A histidine on one helix of Cmr5, a CRISPR type III-B protein from Aquimarina, is the meeting point for all three binding loops (CDRs) of the 121-residue nanobody studied here. All structures are computed, and every verdict on binding comes from a prediction of the interface, not a measurement.

Target sequence: MSTTFSLMVKQIISEGGTDAIPNPARSGYLCKPRDFLSELIRLVSMMQVMKIGVGSEIADIKNKLEIANQSPVIKQSDDRLYNLMEAAIHRITNICLEEGERSQANNEKQLSETYAWAIAGCKLFLEYIASIE

Starting nanobody: EVQLVESGGGLVQAGGSLRLSCAASGRTSVINRMGWFRQAPGKERTFVARINRYDGTTYYADSVKGRFTISRDNAKNTVYLQMNSLKPEDTAIYYCAALYVGLTEDDVDYWGQGTQVTVSS

Predicted starting complex, target first:
């Protein structure tokens, strides 16, 4: 049986698309694919300031996203940069899943919505990258 | 689309070991977690083990803790289930599962076809 948080994430995914991706830094807003990594870096930076997760892991994730964000185009065929970005996105997704379930269970609705939007955005962004040739 | 192909099932005596494999192909970038469920004859399908592909965190059903180990090879998009100290009650069809979000059977996005494990007493 899916949790309330998991259902919220799935609902956001079902309403989103690859042309207009849930903004990971601003729940309720969309962003364009080209802006997604910058917005995700904003979220990760806020998590770092708020001491969410393990500090060294968050710092490592942020650094890898910043490296990926310096490239104007990332393709699945560019294995090193793509793999670095993909791994960082999945690692932050796992942290957001844990924090989102915790926030939802604690009735911290604004925080849980932020994490749900971030997770949905991450999935749709990866689908966007997979869709381009 | 994602395809999951299990292998490694078979017949083994109680106390024995088996290693299951599940290879993922297709759009694997949308797979965040992989795992195993099992279904004994006449029973509901139940959770066995799950692994986060990118940080390696593992989760086990109480009935298999200490006996089963889930692991991954991300370069091959493959997960493994090492099953030791097998008991007759471990007899089931074992299904590979892939998912992005969530923790339960209802959250599974892709299922494999299943592989039979039979443990004789």
């Amino acid at each position: 049986m899916s949790t309330t948080f998991s259902l919220m994430v799935k609902q956001i995914i079902s309403e989103g698309g690859t042309d207009a991706i849930p903004n990971p830094a601003r729940s309720g807003y969309l962003c364009k694919p080209r802006d997604f990594l910058s917005e995700l870096i904003r979220l990760v930076s806020m998590m770092q300031v708020m001491k969410i997760g393990v500090g060294s892991e968050i710092a490592d994730i942020k650094n890898k996203l910043e490296i990926a964000n310096q490239s104007p185009v990332i393709k699945q065929s560019d294995d090193r940069l793509y793999n670095l970005m993909e791994a960082a996105i999945h690692r932050i997704t796992n942290i957001c899943l844990e924090e989102g379930e915790r926030s939802q269970a604690n009735n911290e609705k604004q925080l849980s919505e932020t994490y749900a939007w971030a997770i949905a955005g991450c999935k749709l962004f990866l689908e966007y990258i997979a869709s381009i040739e | 689309e994602v395809q999951l192909v299990e292998s490694g099932g078979g017949l083994v005596q109680a106390g024995g070991s088996l290693r299951l494999s599940c290879a993922a192909s297709g759009r694997t970038s949308v797979i965040n977690r992989m795992g195993w469920f099992r279904q004994a004859p006449g029973k509901e399908r139940t959770f066995v083990a799950r692994i986060n592909r990118y940080d390696g965190t593992t989760y086990y059903a109480d009935s298999v803790k200490g006996r089963f180990t889930i692991s991954r090879d991300n370069a091959k998009n493959t997960v493994y289930l090492q099953m030791n100290s097998l008991k007759p009650e471990d007899t089931a069809i074992y299904y590979c599962a892939a998912l992005y979000v969530g923790l339960t059977e209802d959250d599974v996005d892709y299922w494999g076809q299943g592989t039979q494990v039979t443990v004789s007493s």

Numbering runs sequentially along each chain, not by an antibody scheme, and the target's histidine is His90. Each variant is built on and compared with the parent sequence, the best design so far.

## Variant 1: G102S

What does G102S do to the predicted interaction? It loosens it. Gly102 in CDR3 grazes target Ser6 and Leu97, and serine grazes only Ser6. Such faint contacts do not explain the loss.

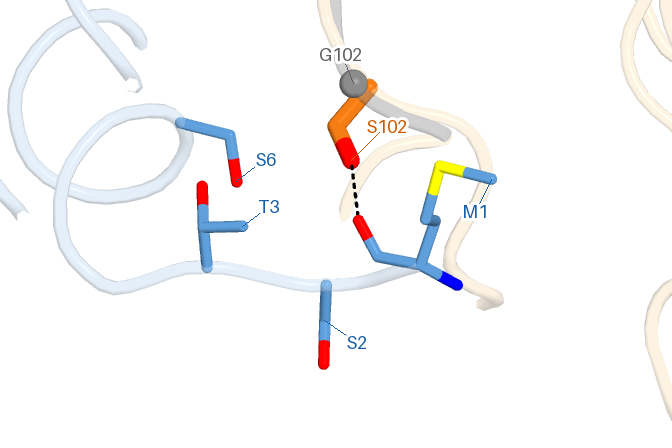
G102S beside target Met1, Ser2, Thr3 and Ser6, with the old residue gray, the new one orange and the target's residues blue. These views use one predicted model apiece and draw its polar contacts as dashes; a bond that most other predictions lack is treated as absent in the text.

## Variant 2: I31T

Does I31T gain or lose affinity? It is predicted to lose affinity. Isoleucine and threonine at this CDR1 position both just brush target His90, leaving the cause unclear.

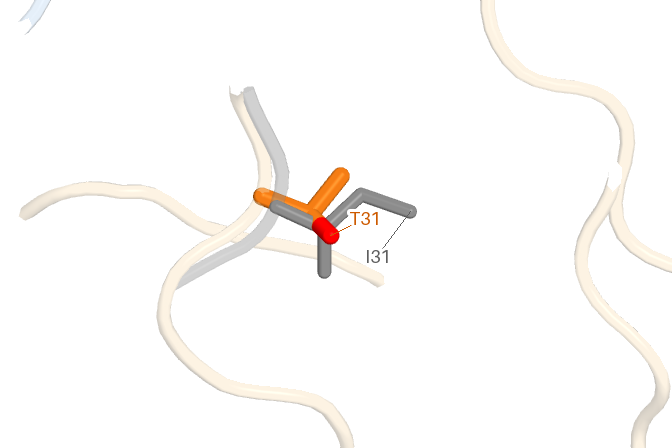
I31T, with no target residue near enough to draw.

## Variant 3: Y100L

Is binding increased, decreased or unchanged by Y100L? Predicted binding is decreased. Tyr100 in CDR3 lies against target His90, Thr93, Ile119 and Lys123, and hydrogen-bonds to Thr93 and the Lys123 backbone. The leucine variant cannot be placed reliably, perhaps because this pocket needs a broad ring.

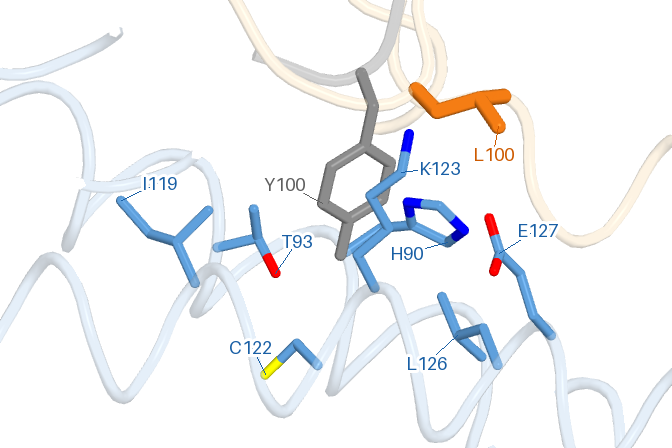
Y100L among target His90, Thr93, Ile119 and Lys123.

## Variant 4: V30Q+N32K

Is V30Q+N32K a stronger or weaker binder than the parent sequence? Far weaker, by prediction. In CDR1, Val30 rests on target Glu127, while Asn32 hydrogen-bonds to target His90 and Asn94. The variant's pose is uncertain. Lysine may be unable to replace the short amide's bonds, but neither substitution is tested alone.

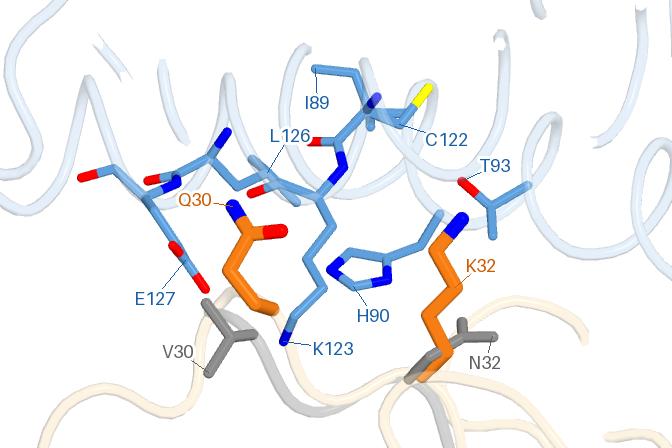
V30Q+N32K laid onto the parent's pose, near target His90, Thr93, Leu126 and Glu127.

## Variant 5: Y100V

How does Y100V affect the interaction? It greatly loosens the modelled interaction, and no dependable pose emerges. Valine is probably too short to span target His90, Thr93, Ile119 and Lys123 as tyrosine does.

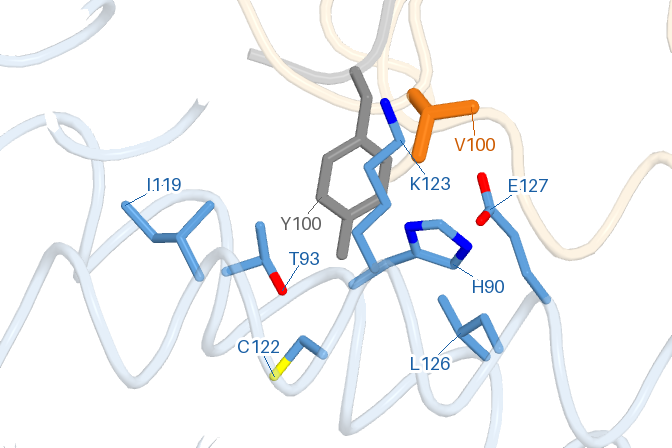
Y100V with target His90, Thr93, Ile119 and Lys123.

## Variant 6: D106N

Is affinity gained or lost with D106N? Neither is predicted, and the parent sequence stays. In CDR3, asparagine gives up aspartate's packing and hydrogen bond with target Met1 but keeps the bond from its own backbone to target Lys10. The negative charge seems dispensable in this setting.

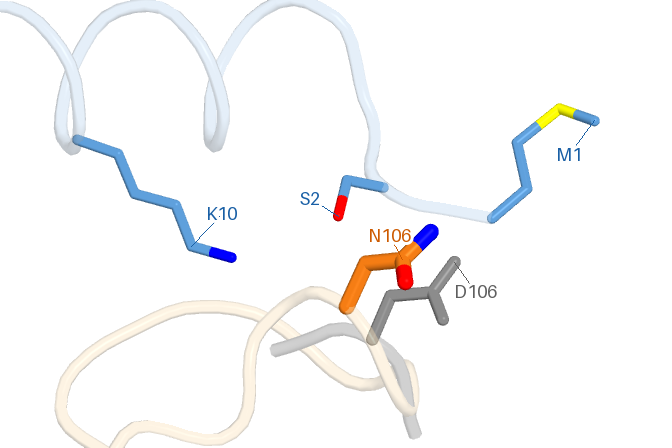
D106N near target Met1, Ser2 and Lys10.

## Variant 7: Y100Q

Does Y100Q increase binding, decrease it or leave it unchanged? Computed binding is sharply decreased, with no trustworthy placement. Glutamine can form hydrogen bonds, as tyrosine does with target Thr93, so the missing aromatic surface is the likelier problem.

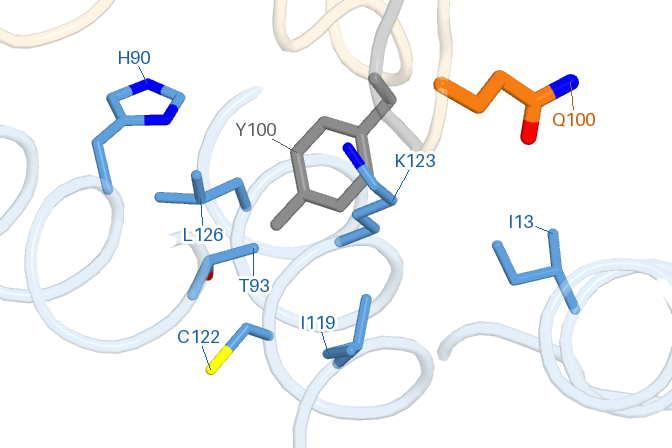
Y100Q amid target Ile13, His90, Thr93, Ile119 and Lys123.

## Variant 8: Y100F+T104L

Does Y100F+T104L make a stronger or weaker binder? It is predicted to be stronger, and becomes the parent sequence. Phe100 lacks tyrosine's hydrogen bonds but keeps its packing partners and adds target Cys122 and Leu126. Also in CDR3, Leu104 gives up threonine's bond to the target Met1 backbone and lies against Met1 and Ser2. Binder Tyr54 stops packing against target Glu86. Better nonpolar packing may outweigh the lost bonds, though neither substitution can be credited alone.

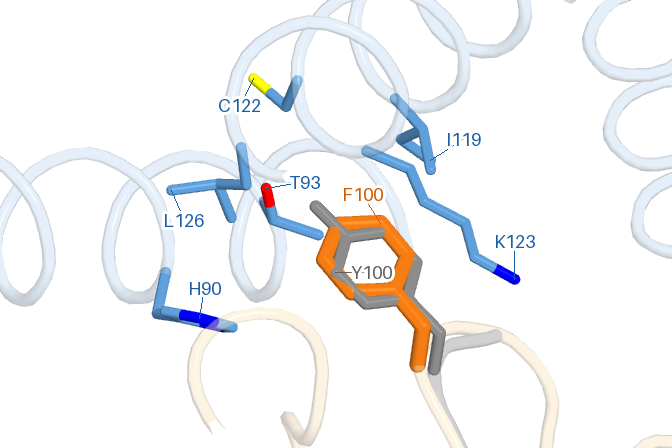
Y100F among target His90, Thr93, Ile119, Cys122, Lys123 and Leu126.

## Variant 9: V101I

What happens to the interaction with V101I? It tightens in the prediction, and the substitution is kept. In CDR3, valine touches target Val9, Leu97 and Ile119, whereas isoleucine meets Ser6, Val9 and Lys10. The extra carbon may fit that helix better, although binder Phe100 loses target Cys122 and Leu126, and binder Leu104 loses target Ser2.

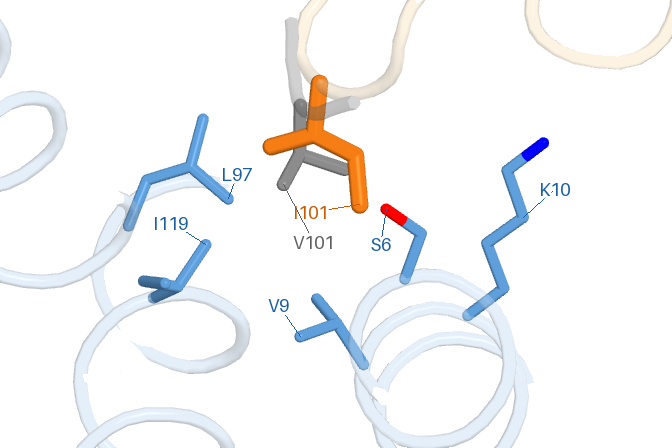
V101I near target Ser6, Val9, Lys10, Leu97 and Ile119.

## Variant 10: V30I

Does V30I gain or lose affinity relative to the parent sequence? Expected affinity is about the same, so valine stays. Both side chains rest against target Leu126 and Glu127, and the added carbon finds no new partner.

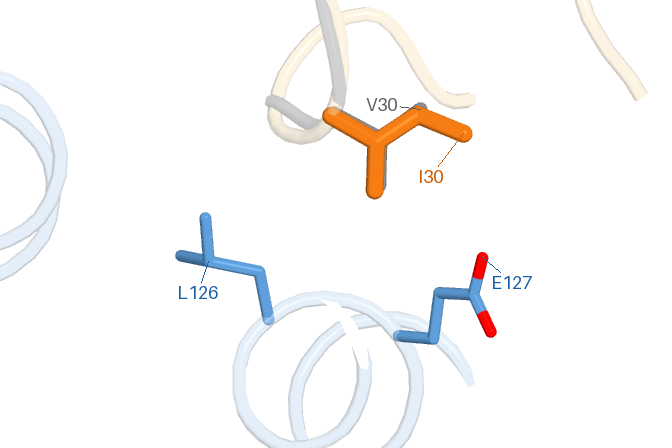
V30I beside target Leu126 and Glu127.

## Variant 11: T28K+N52H

With T28K+N52H, is binding increased, decreased or unchanged? Predicted binding is greatly decreased. Position 28 in CDR1 only skims target Glu86 either way. In CDR2, histidine loses Asn52's hydrogen bond to target Asn94, and binder Asp55 loses its bond there too, although binder Arg33 gains one. Binder Ser29 and Val30 also stop packing against target Glu86 and Glu127, respectively. The bulkier ring may disturb this polar cluster, but its effect is not isolated.

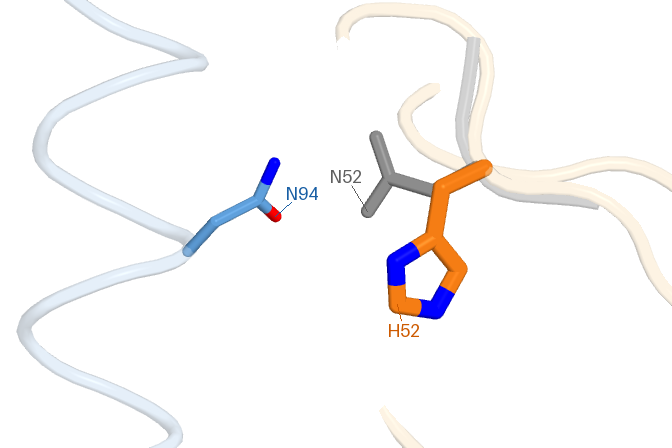
N52H beside target Asn94.

## Variant 12: L104F

Is the L104F variant stronger or weaker? Stronger, as modelled, and it becomes the parent sequence. Phenylalanine lies against target Met1 as leucine does, while binder Asp106 gains packing with Met1 and hydrogen bonds to target Ser2. The ring may help settle CDR3 against the target's N-terminus.

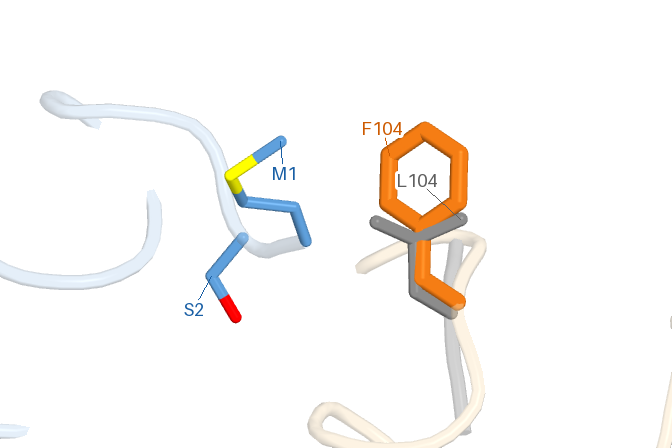
L104F next to target Met1 and Ser2.

## Variant 13: Y54V

What does Y54V do to the interaction? It is predicted to loosen it severely. Tyr54 in CDR2 hydrogen-bonds to target Glu86 and covers Ala87 and His90. Valine touches target His90 and Arg91 instead, and a new salt bridge from binder Arg53 to Glu86 apparently fails to compensate.

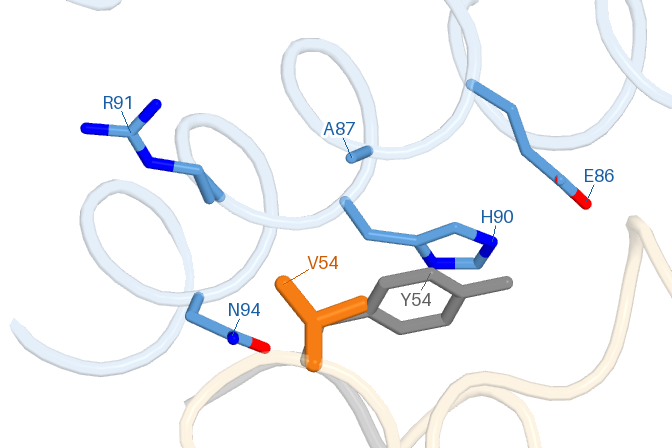
Y54V with target Glu86, Ala87, His90 and Arg91.

## Variant 14: G102N

Does G102N bring a gain or a loss of affinity? A large predicted loss. Glycine grazes target Ser6, while asparagine also brushes Thr3, Leu97 and Glu101. Binder Asp106 and Asp107 lose some of their contacts at the target's N-terminus. Since serine also fares worse, the loop may need glycine's small size or backbone freedom.

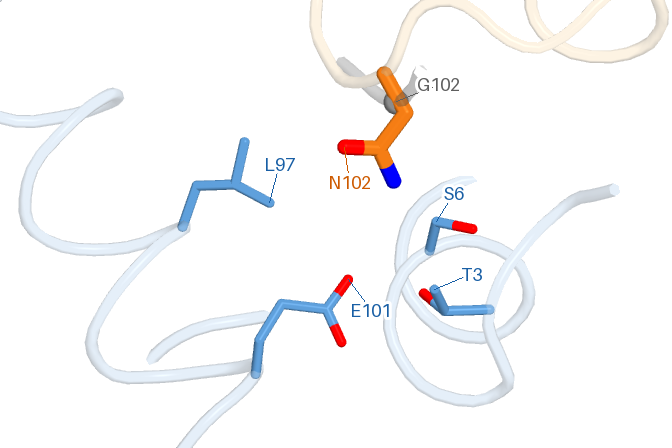
G102N near target Thr3, Ser6, Leu97 and Glu101.

## Variant 15: Y54I

Does Y54I leave binding increased, decreased or unchanged? Decreased, by computation. Like valine, isoleucine contacts target His90 and Arg91 but lacks tyrosine's bond to Glu86. Binder Arg53 gains bonds to target Glu86 and His90, and binder Ser29 to target Tyr82, which may soften the loss.

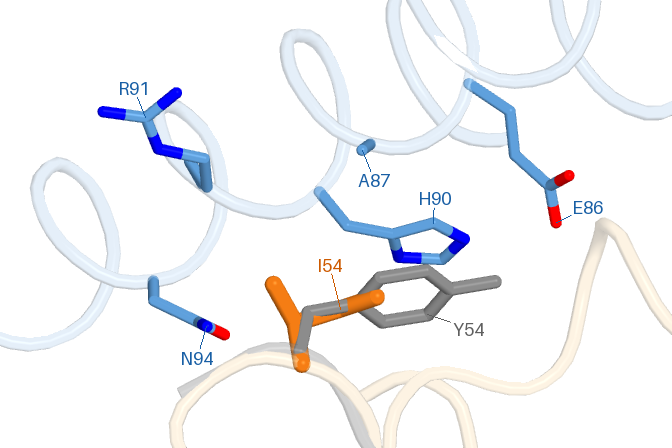
Y54I beside target Glu86, Ala87, His90 and Arg91.

## Variant 16: F100L

Is F100L stronger or weaker than the parent sequence? It is predicted to be much weaker. Phenylalanine sits among target His90, Thr93, Ile119 and Lys123, whereas leucine again yields no reliable pose. Hydrophobicity alone appears insufficient here.

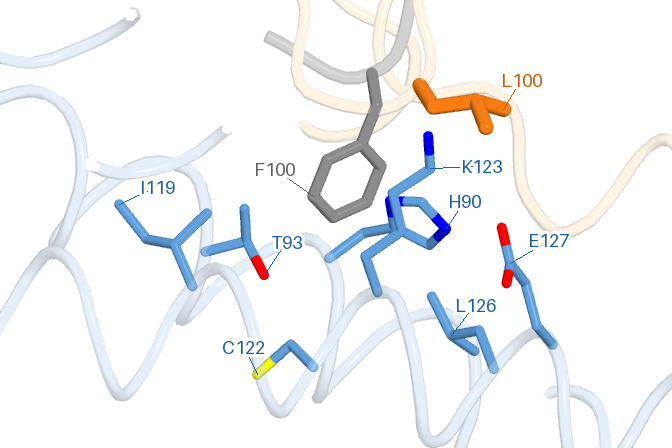
F100L laid onto the parent's pose, among target His90, Thr93, Ile119 and Lys123.

## Variant 17: N52S

How does N52S change the interaction? It loosens the predicted interaction. Serine, probably too short, loses asparagine's hydrogen bond to target Asn94 and makes no lasting contact. Binder Arg33 picks up a bond to Asn94, seemingly an incomplete replacement.

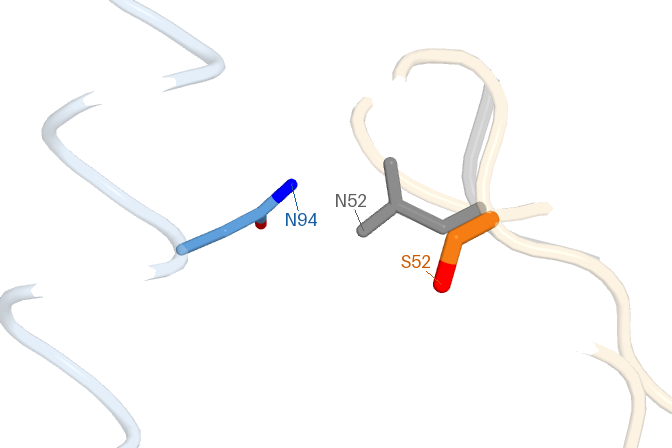
N52S next to target Asn94.

## What the predictions favor

The best design carries Y100F+V101I+T104F relative to the start. It is predicted to bind far better than the starting nanobody, and its interface is modelled with confidence.

Final sequence: EVQLVESGGGLVQAGGSLRLSCAASGRTSVINRMGWFRQAPGKERTFVARINRYDGTTYYADSVKGRFTISRDNAKNTVYLQMNSLKPEDTAIYYCAALFIGLFEDDVDYWGQGTQVTVSS

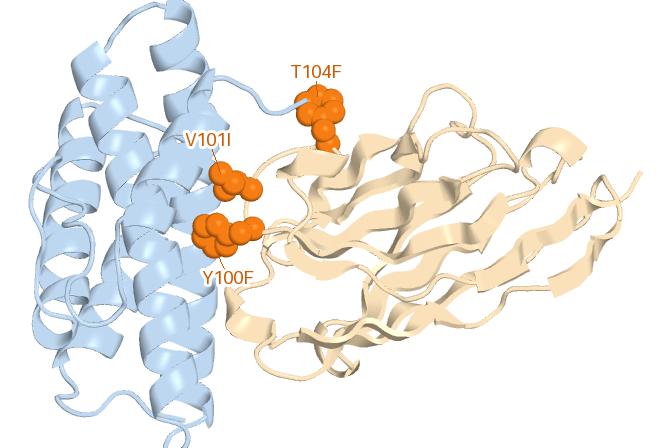
The final complex, with the target pale blue, the binder pale orange and the side chains that differ from the start as orange spheres.

In CDR3, the predictions favor an aromatic ring at position 100, facing target His90, Thr93, Ile119 and Lys123, with no apparent need for a hydroxyl. They prefer isoleucine at 101, against target Ser6, Val9 and Leu97 in the final model, and phenylalanine at 104, against target Met1. Binder Asp107 forms a salt bridge with target Lys10, though no variant tests it.

The other loops supply polar partners: binder Asn32, Asn52 and Asp55 hydrogen-bond to target Asn94, and binder Tyr54 to target Glu86. Isoleucine at binder position 30 and asparagine at 106 are tolerated where tried, without benefit. The predictions argue against nonaromatic residues at 100, replacing Gly102, threonine at 31, branched aliphatic side chains at 54, and substitutions that disturb the hydrogen bonds around target Asn94.